Antibody substitutions against a helix-turn-helix domain protein

The target was a helix-turn-helix domain protein, possibly a single domain of it, and the binder was an antibody Fv. All structures and outcomes here came from computation, and none was measured in an experiment.

Target sequence: MKLTYTVEEVAEVLGISKSSVYNLRNAGTIHQLTKLPGCLFSAKEIQSIAGLETEVNAVNYRALKAENEELAKENAKLKNSIKKITSNVLEITGEFVND

Starting design: VH: QVQLQQSGPGLVKPSQTLSLTCGISGDSISNILSRWNWLRQSPSRGLEWLGRTFYFGSWYNDYAVSMKSRITINPDTSRNQFSLQLNSVTPEDTAVYYCARQFLQFPGGYFIPPDVWGRGTLVTVSS VL: QSVLTQPPSASGTPGQRVTISCSGSSSNIGRSSVNWYQQVPGKPPKLLIYYNSNRASGVSDRFSGSKSGTSASLAISGLQSEDEADYYCEAYDSSSGDPVFGGGTKLTVL

A model of the two together, with the target as the first chain:
Amino acid sequence: MKLTYTVEEVAEVLGISKSSVYNLRNAGTIHQLTKLPGCLFSAKEIQSIAGLETEVNAVNYRALKAENEELAKENAKLKNSIKKITSNVLEITGEFVND
Amino acid sequence: QVQLQQSGPGLVKPSQTLSLTCGISGDSISNILSRWNWLRQSPSRGLEWLGRTFYFGSWYNDYAVSMKSRITINPDTSRNQFSLQLNSVTPEDTAVYYCARQFLQFPGGYFIPPDVWGRGTLVTVSS
Amino acid sequence: QSVLTQPPSASGTPGQRVTISCSGSSSNIGRSSVNWYQQVPGKPPKLLIYYNSNRASGVSDRFSGSKSGTSASLAISGLQSEDEADYYCEAYDSSSGDPVFGGGTKLTVL
């Protein structure tokens, strides 16, 4: 697990130029890690901004998975209902045409 | 569905300013995950990235190094659109101009290519 | 001249496999991901492949991408008449500070 990002890595993750990374830092939108040599940023902070937070992503994944499973169940239920309706229509129609 | 609708004049005289607008539907220009780009394509120079605007608490721009002295890209949040202005045009600026959206994908870690493009606007620079 | 070099044309017959090369340098393909676009005449470019080998949404699995060293390749298997188009590679170039594109390859389906 990567703990820090360089300027180049921040630019890549956020889809912006290196110049814009510095501008975001100077504006206080992102924070340089001042206790480390070089110009480094917290991977957690950058991932949070990009919507890549591990804990939030795990919660969102579980919610989406549960919704997907419920929708799959509903789709199967609807498909079975359509089959039953179709079968009933064919049975009724057969009664009208049989002699 | 995100769609981009371009508008602007197709003929510009040399030394004047080329001005185009890109309207956005299905997304907000202020979406922190979106980057709003202009590109162009000509037979002599091929495809070229011109620049972008984006929102991260404030509005920022990235401009191609070759275009920095002549280019301005502005957001218009009230109309959900963004513009391109290119000053002091010459016939070498004749091209089809495209607006395009980059959307951050999870997981990232690379330059995200544009996923939605406008239809293009041919701009001819001629007397 | 394009920073990324592609052959100006390529051809194949239906059902065959065609590859399109893209040559760059250590300042672009050598350290950055490669994207591929398809462009039908009169339309904007359409993203096919991003981050070297990932297919964009709705793109057939007949399209594949790869990268080795400072070169990239787009492969189209099971060639079909609708694959006839221009194809472009693209990568970030650290020496210019901008994204750069190949000159394009016109694919003809014979």

The site spanned target residues L14 to L24 and I49 to L52, mixing hydrophobic side chains with an exposed turn. At the start, heavy R35 hydrogen-bonded to the L14 backbone and heavy D62 to S17 and S20, with hydrophobic loop residues around them. Antibody residues are marked heavy or light and numbered sequentially along each chain, while unmarked residues are the target's. Each mutant was built on and compared with the current lead, initially the starting design.

The first mutant was heavy F54I, in CDR-H2, where the phenylalanine lay against I16 and S20. Computed binding went down sharply. No reliable pose emerged, but a branched isoleucine probably could not replace the reach and flat face of the ring.

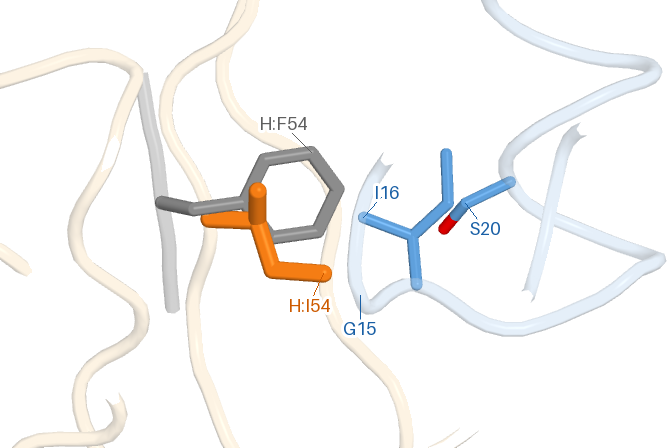
Heavy F54I overlaid on the earlier pose, with the old side chain gray, the new one orange, and target G15, I16 and S20 blue. Throughout, dashed lines are the polar contacts of just the one model drawn; the discussion ignores those that don't recur across predictions.

The next mutant combined heavy R35E, F56L, L104F and Y110F. Heavy R35 held the L14 backbone, heavy F56 covered L24 and I49, heavy L104 met L14, and heavy Y110 grazed E12. This was a far poorer predicted binder, with no dependable pose. Glutamate cannot donate arginine's hydrogen bond, which made heavy R35E a suspect, though the substitutions could not be separated.

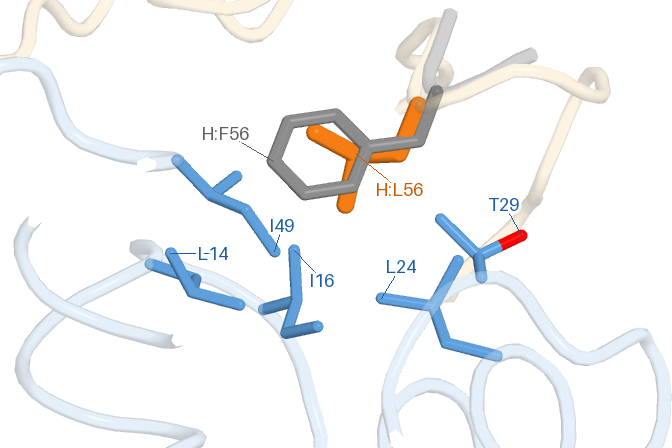
Heavy F56L overlaid on the earlier pose near target L24, T29 and I49.

Heavy L104I, P107Y, G108S and Y110D then altered CDR-H3, where the old residues touched L14, brushed L52 (heavy P107 and G108) and skimmed E12. The set was predicted to be neutral. The isoleucine kept L14, the tyrosine and serine found no steady partner, and the aspartate put negative charge near E12. Heavy R52 gained a hydrogen bond to the G15 backbone and heavy F106 reached Q47, so gains and losses may have cancelled.

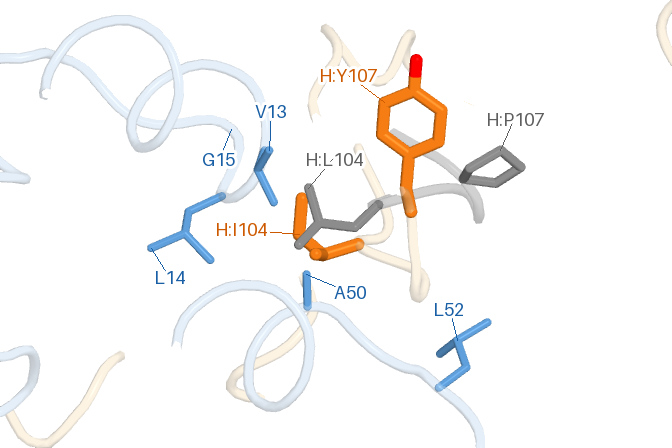
Heavy L104I and P107Y with target L14, A50 and L52.

Heavy R35V, Y60H, G108R and Y110G came next. Heavy R35 bonded to the L14 backbone, heavy Y60 rested on N23 and L24, and the other two lightly touched L52 and E12. They were predicted to weaken binding greatly. The complex could not be modelled with confidence, and losing the arginine's hydrogen bond or the tyrosine's broad surface were both plausible causes.

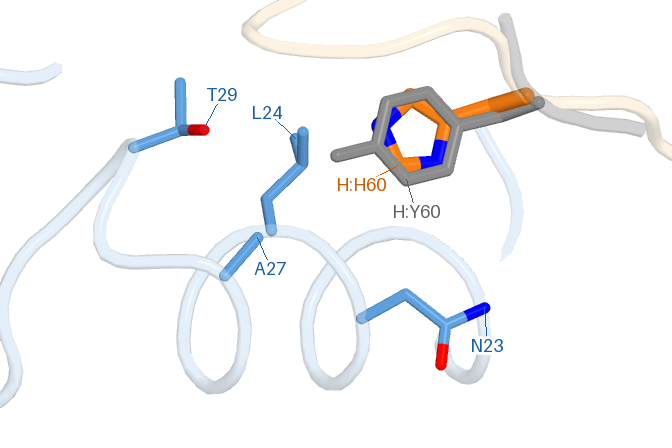
Heavy Y60H with target N23, L24, A27 and T29.

Heavy R52W replaced a CDR-H2 arginine in light contact with G15, I16 and S17. It was expected to be a much weaker binder, and no convincing pose was found. A rigid indole probably fitted badly against this turn, whose exposed backbone would suit a flexible hydrogen-bond donor.

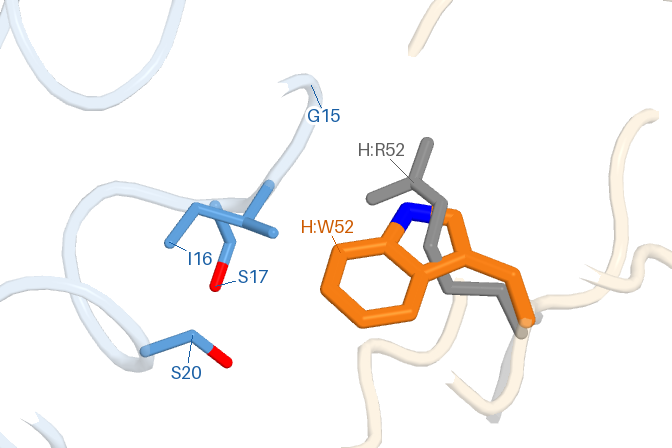
Heavy R52W overlaid on the earlier pose beside target G15, I16 and S17.

Heavy L104I was then tried alone, at the leucine resting on L14. Computed binding went up, and this became the current lead. The isoleucine touched A50 as well as L14, and light S94 gained a hydrogen bond to K18 through its backbone. Branching nearer the main chain apparently suited the space between these two hydrophobic target residues.

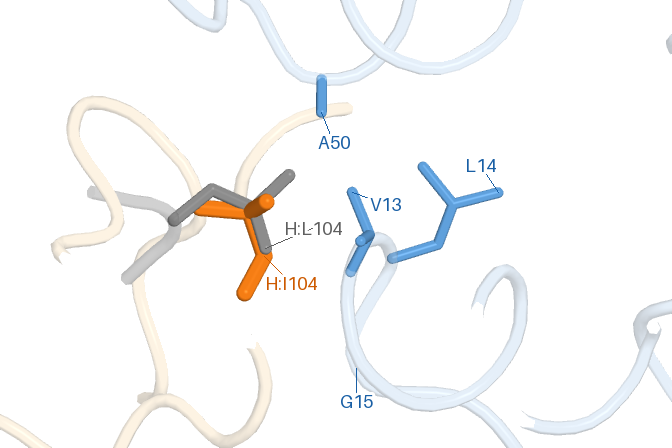
Heavy L104I with target L14 and A50, the old binder overlaid on the new pose.

Heavy Y60N, I104P, Y110G and P114L followed. Heavy Y60 lay on N23 and L24, heavy I104 bridged L14 and A50, heavy Y110 brushed E12 and V13, and heavy P114 had no steady partner. The combination was predicted to be strongly deleterious and gave no trustworthy pose. It shrank several contacting side chains and moved a proline, so both packing and loop shape may have suffered.

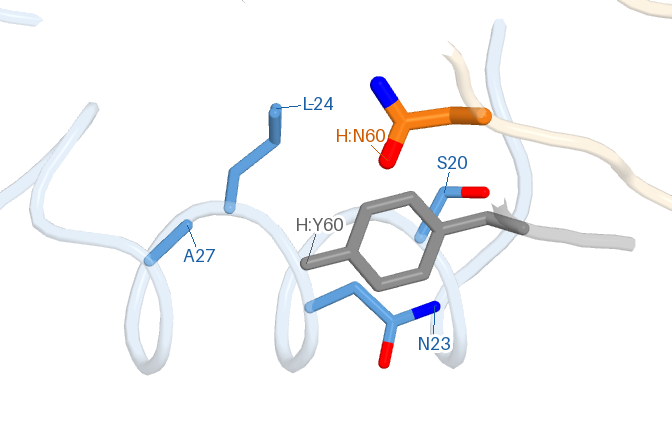
Heavy Y60N with target S20, N23, L24 and A27.

In CDR-H1, heavy L33R replaced a leucine that leaned on A50. Computed binding stayed about level, so the current lead was kept. The arginine still lay against A50 and hydrogen-bonded to its backbone, while heavy F106 picked up L52 and heavy R35 lost G15. Arginine's long aliphatic stem could probably stand in for leucine here.

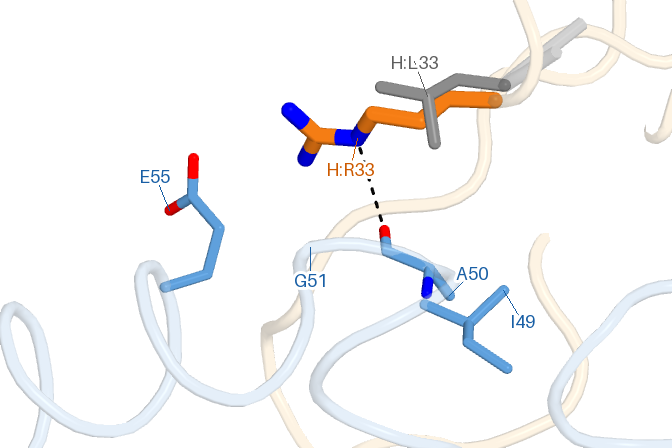
Heavy L33R with target I49, A50, G51 and E55.

Light Y92V shortened a CDR-L3 tyrosine that sat against E12. The mutant was a poorer predicted binder. Valine made no lasting target contact and the pose shifted, although heavy F111 gained G15. The side chain was likely too short to reach the helix carrying E12.

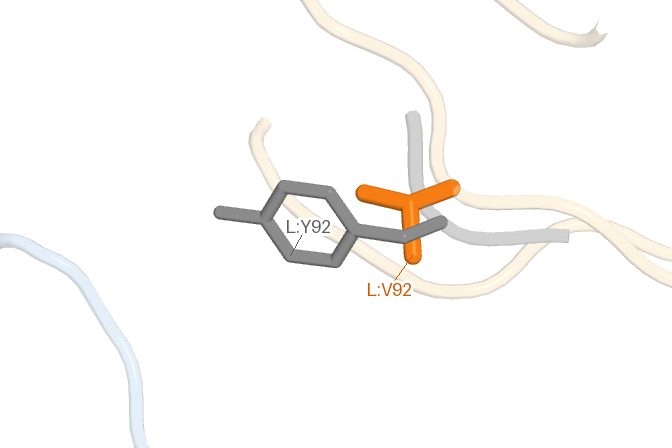
Light Y92V, the old binder overlaid on the new pose, with no target residue near enough to draw.

Heavy F106Y added a hydroxyl to a CDR-H3 ring that had no steady contact in the current lead. It was predicted to be neutral. The tyrosine only grazed L52, and in a shifted pose light S33 gained a hydrogen bond to E12 while light S94 lost its bond to K18, perhaps an even trade.

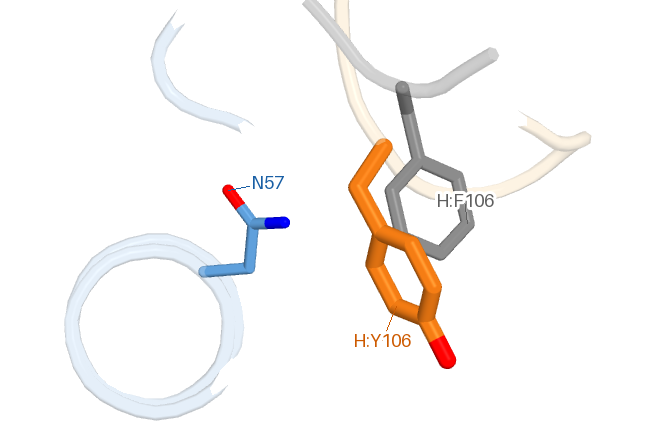
Heavy F106Y near target N57, the old binder overlaid on the new pose.

Another mutant carried heavy F56Y, I104W, Y110W and F111Y. Heavy F56 covered L24, T29 and I49, heavy I104 met L14 and A50, and the other two lay loosely by E12. Computed binding went down steeply. Heavy Y56 kept the same partners, heavy W104 traded L14 for V13, heavy W110 met E12 and V13, and heavy Y111 met L14 and G15. The pose moved and light S94 lost its bond to K18. The added bulk may have displaced the antibody, but the contacts alone did not explain so large a drop.

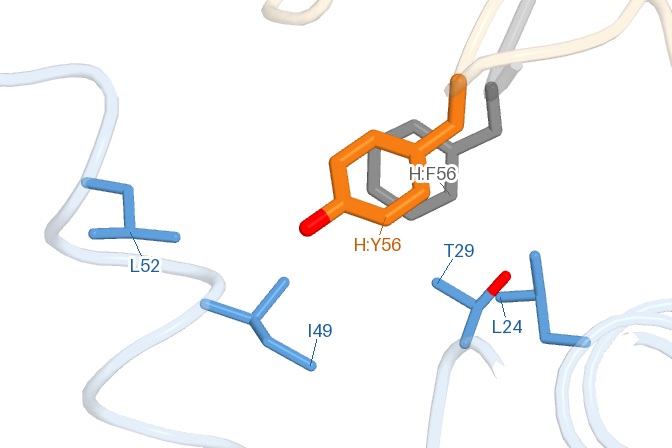
Heavy F56Y with target L24, T29 and I49, the old binder overlaid on the new pose.

Heavy L33R, F56L and P113K were then combined with light Y92M. Heavy L33 touched A50, heavy F56 covered L24, T29 and I49, heavy P113 had no steady contact, and light Y92 met E12. Together they were predicted to strengthen binding, and all four entered the current lead. Heavy R33 only brushed A50, heavy L56 kept just L24, heavy K113 had no steady partner, and light M92 retained E12. The pose shifted, bringing heavy Y110 to Q47, heavy I112 to G15, and the light S33 backbone into a hydrogen bond with E12. The gain may have come from this repositioning, and no single substitution could be credited.

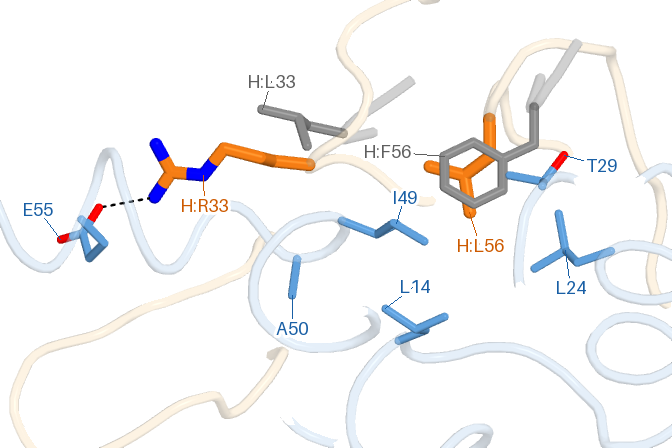
Heavy F56L and L33R with target L24, T29, I49 and A50.

Heavy P107S replaced a CDR-H3 proline that by then just skimmed E55. It was predicted to be beneficial and became the current lead. The serine itself only brushed E53, A58 and Y61. However, the pose shifted so that heavy F106 met Q47 and heavy F111 met V13 and Q47, while heavy Y110 left Q47 and heavy I112 left G15. A small residue without proline's constraint probably let the loop seat its phenylalanines better.

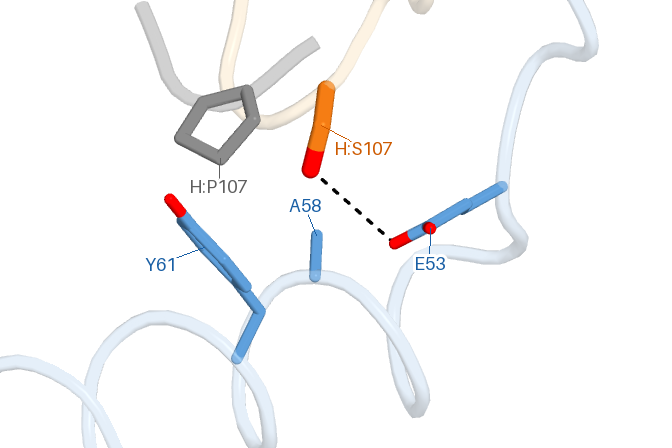
Heavy P107S with target E53, A58 and Y61, the old binder overlaid on the new pose.

Heavy R33F exchanged the arginine lying on A50 and G51 for a ring. Computed binding was essentially unchanged, and the arginine stayed. Phenylalanine kept both contacts and added I49, suggesting that this position needed some surface against the helix end more than a particular charge.

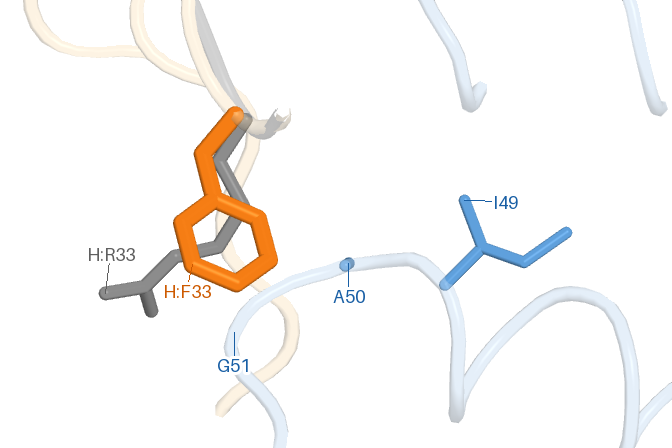
Heavy R33F with target I49, A50 and G51.

Heavy F106V and I112V were tested with light M92A and D98Y. The old residues touched Q47, Y61, the E8/A11/E12 patch and, faintly, S17, in that order. This mutant was expected to be a weaker binder. In an altered pose, heavy V106 moved to L52 and heavy V112 to G15, light A92 lost contact, and light Y98 rested on S17. Heavy F54 lost S20, and heavy F111 lost V13 and Q47. Shortening three hydrophobic side chains probably loosened the fit, though their shares were unknown.

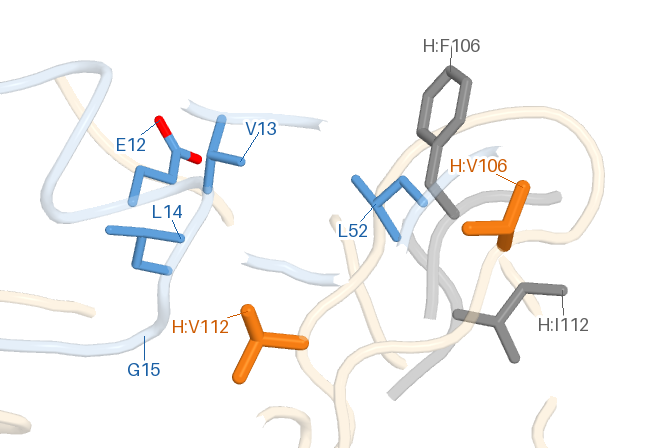
Heavy F106V and I112V near target L14, G15 and L52, the old binder overlaid on the new pose.

Heavy R33L, I104P and S107Y were paired with light M92Y. Heavy R33 lay on A50 and G51, heavy I104 on L14 and A50, heavy S107 lightly on E53, A58 and Y61, and light M92 on E8, A11 and E12. Computed binding went down. The leucine and proline made only glancing contacts, neither tyrosine held the target, and the pose shifted. Heavy I112 gained L14 and G15, but heavy F106 and F111 lost their hold on Q47, and heavy F111 also left V13. A reshaped CDR-H3 was one plausible cause.

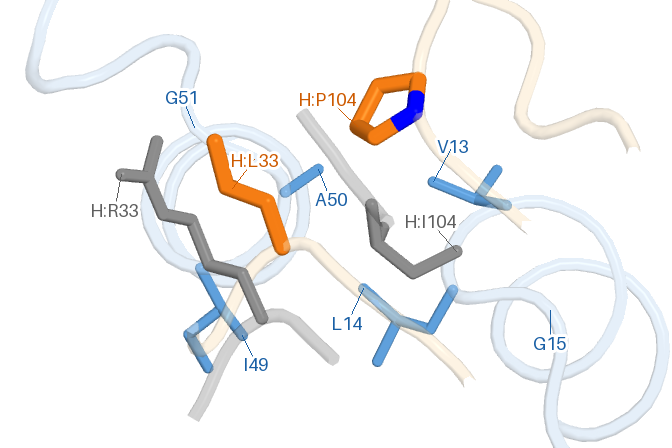
Heavy R33L and I104P with target L14, I49, A50 and G51.

Light D98N removed the charge from a CDR-L3 aspartate that grazed S17. It was predicted to be neutral and was not kept. Asparagine made the same faint contact, and heavy F111 lost Q47. The charge seemed to matter little at this edge.

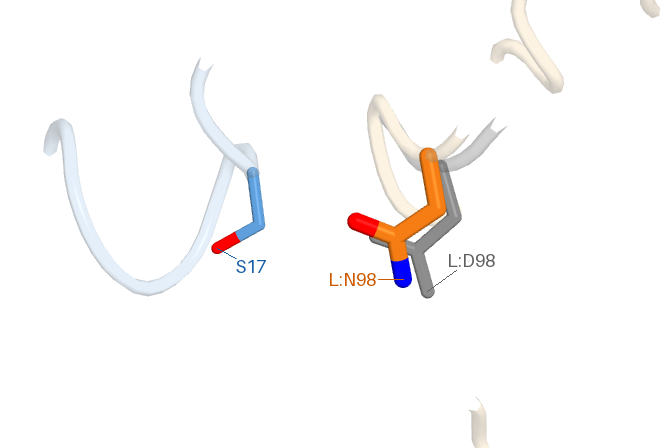
Light D98N beside target S17.

The best design overall carried heavy L33R, F56L, L104I, P107S and P113K plus light Y92M. It was a far better predicted binder than the start, with a confidently modelled interface.

Final design: VH: QVQLQQSGPGLVKPSQTLSLTCGISGDSISNIRSRWNWLRQSPSRGLEWLGRTFYLGSWYNDYAVSMKSRITINPDTSRNQFSLQLNSVTPEDTAVYYCARQFIQFSGGYFIKPDVWGRGTLVTVSS VL: QSVLTQPPSASGTPGQRVTISCSGSSSNIGRSSVNWYQQVPGKPPKLLIYYNSNRASGVSDRFSGSKSGTSASLAISGLQSEDEADYYCEAMDSSSGDPVFGGGTKLTVL

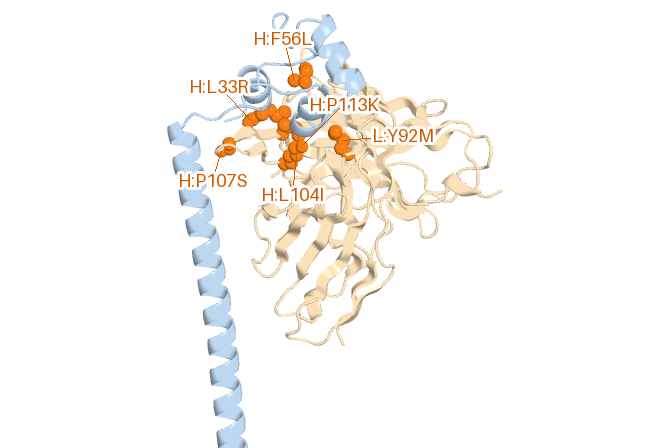
The final complex, with the target pale blue, the binder pale orange, and side chains that differ from the start as orange spheres.

Overall, the predictions favored hydrogen-bond partners along the target's turn, with heavy R35 and R52 on the L14 and G15 backbone and heavy D62, which was never varied, on S17 and S20. Around these they favored an aromatic heavy F54 over I16 and S20, heavy Y60 and L56 at L24, and a branched aliphatic heavy I104 between L14 and A50. A small heavy S107 accompanied the seating of heavy F106 and F111 at Q47, with heavy F111 also covering Y5, V13 and A50. The helix carrying E8 and E12 suited a long side chain such as light M92, alongside a salt bridge from light R31 to E8 and hydrogen bonds from light S33 and heavy K113 to E12. Light S94 and S96 added backbone hydrogen bonds at K18.

Heavy position 33 tolerated leucine, arginine or phenylalanine. The predictions argued against isoleucine at heavy 54, tryptophan at heavy 52 and a short side chain at light 92. Replacing heavy R35 or Y60, or putting proline or a large ring at heavy 104, also looked unfavorable, although that evidence came only from combined substitutions.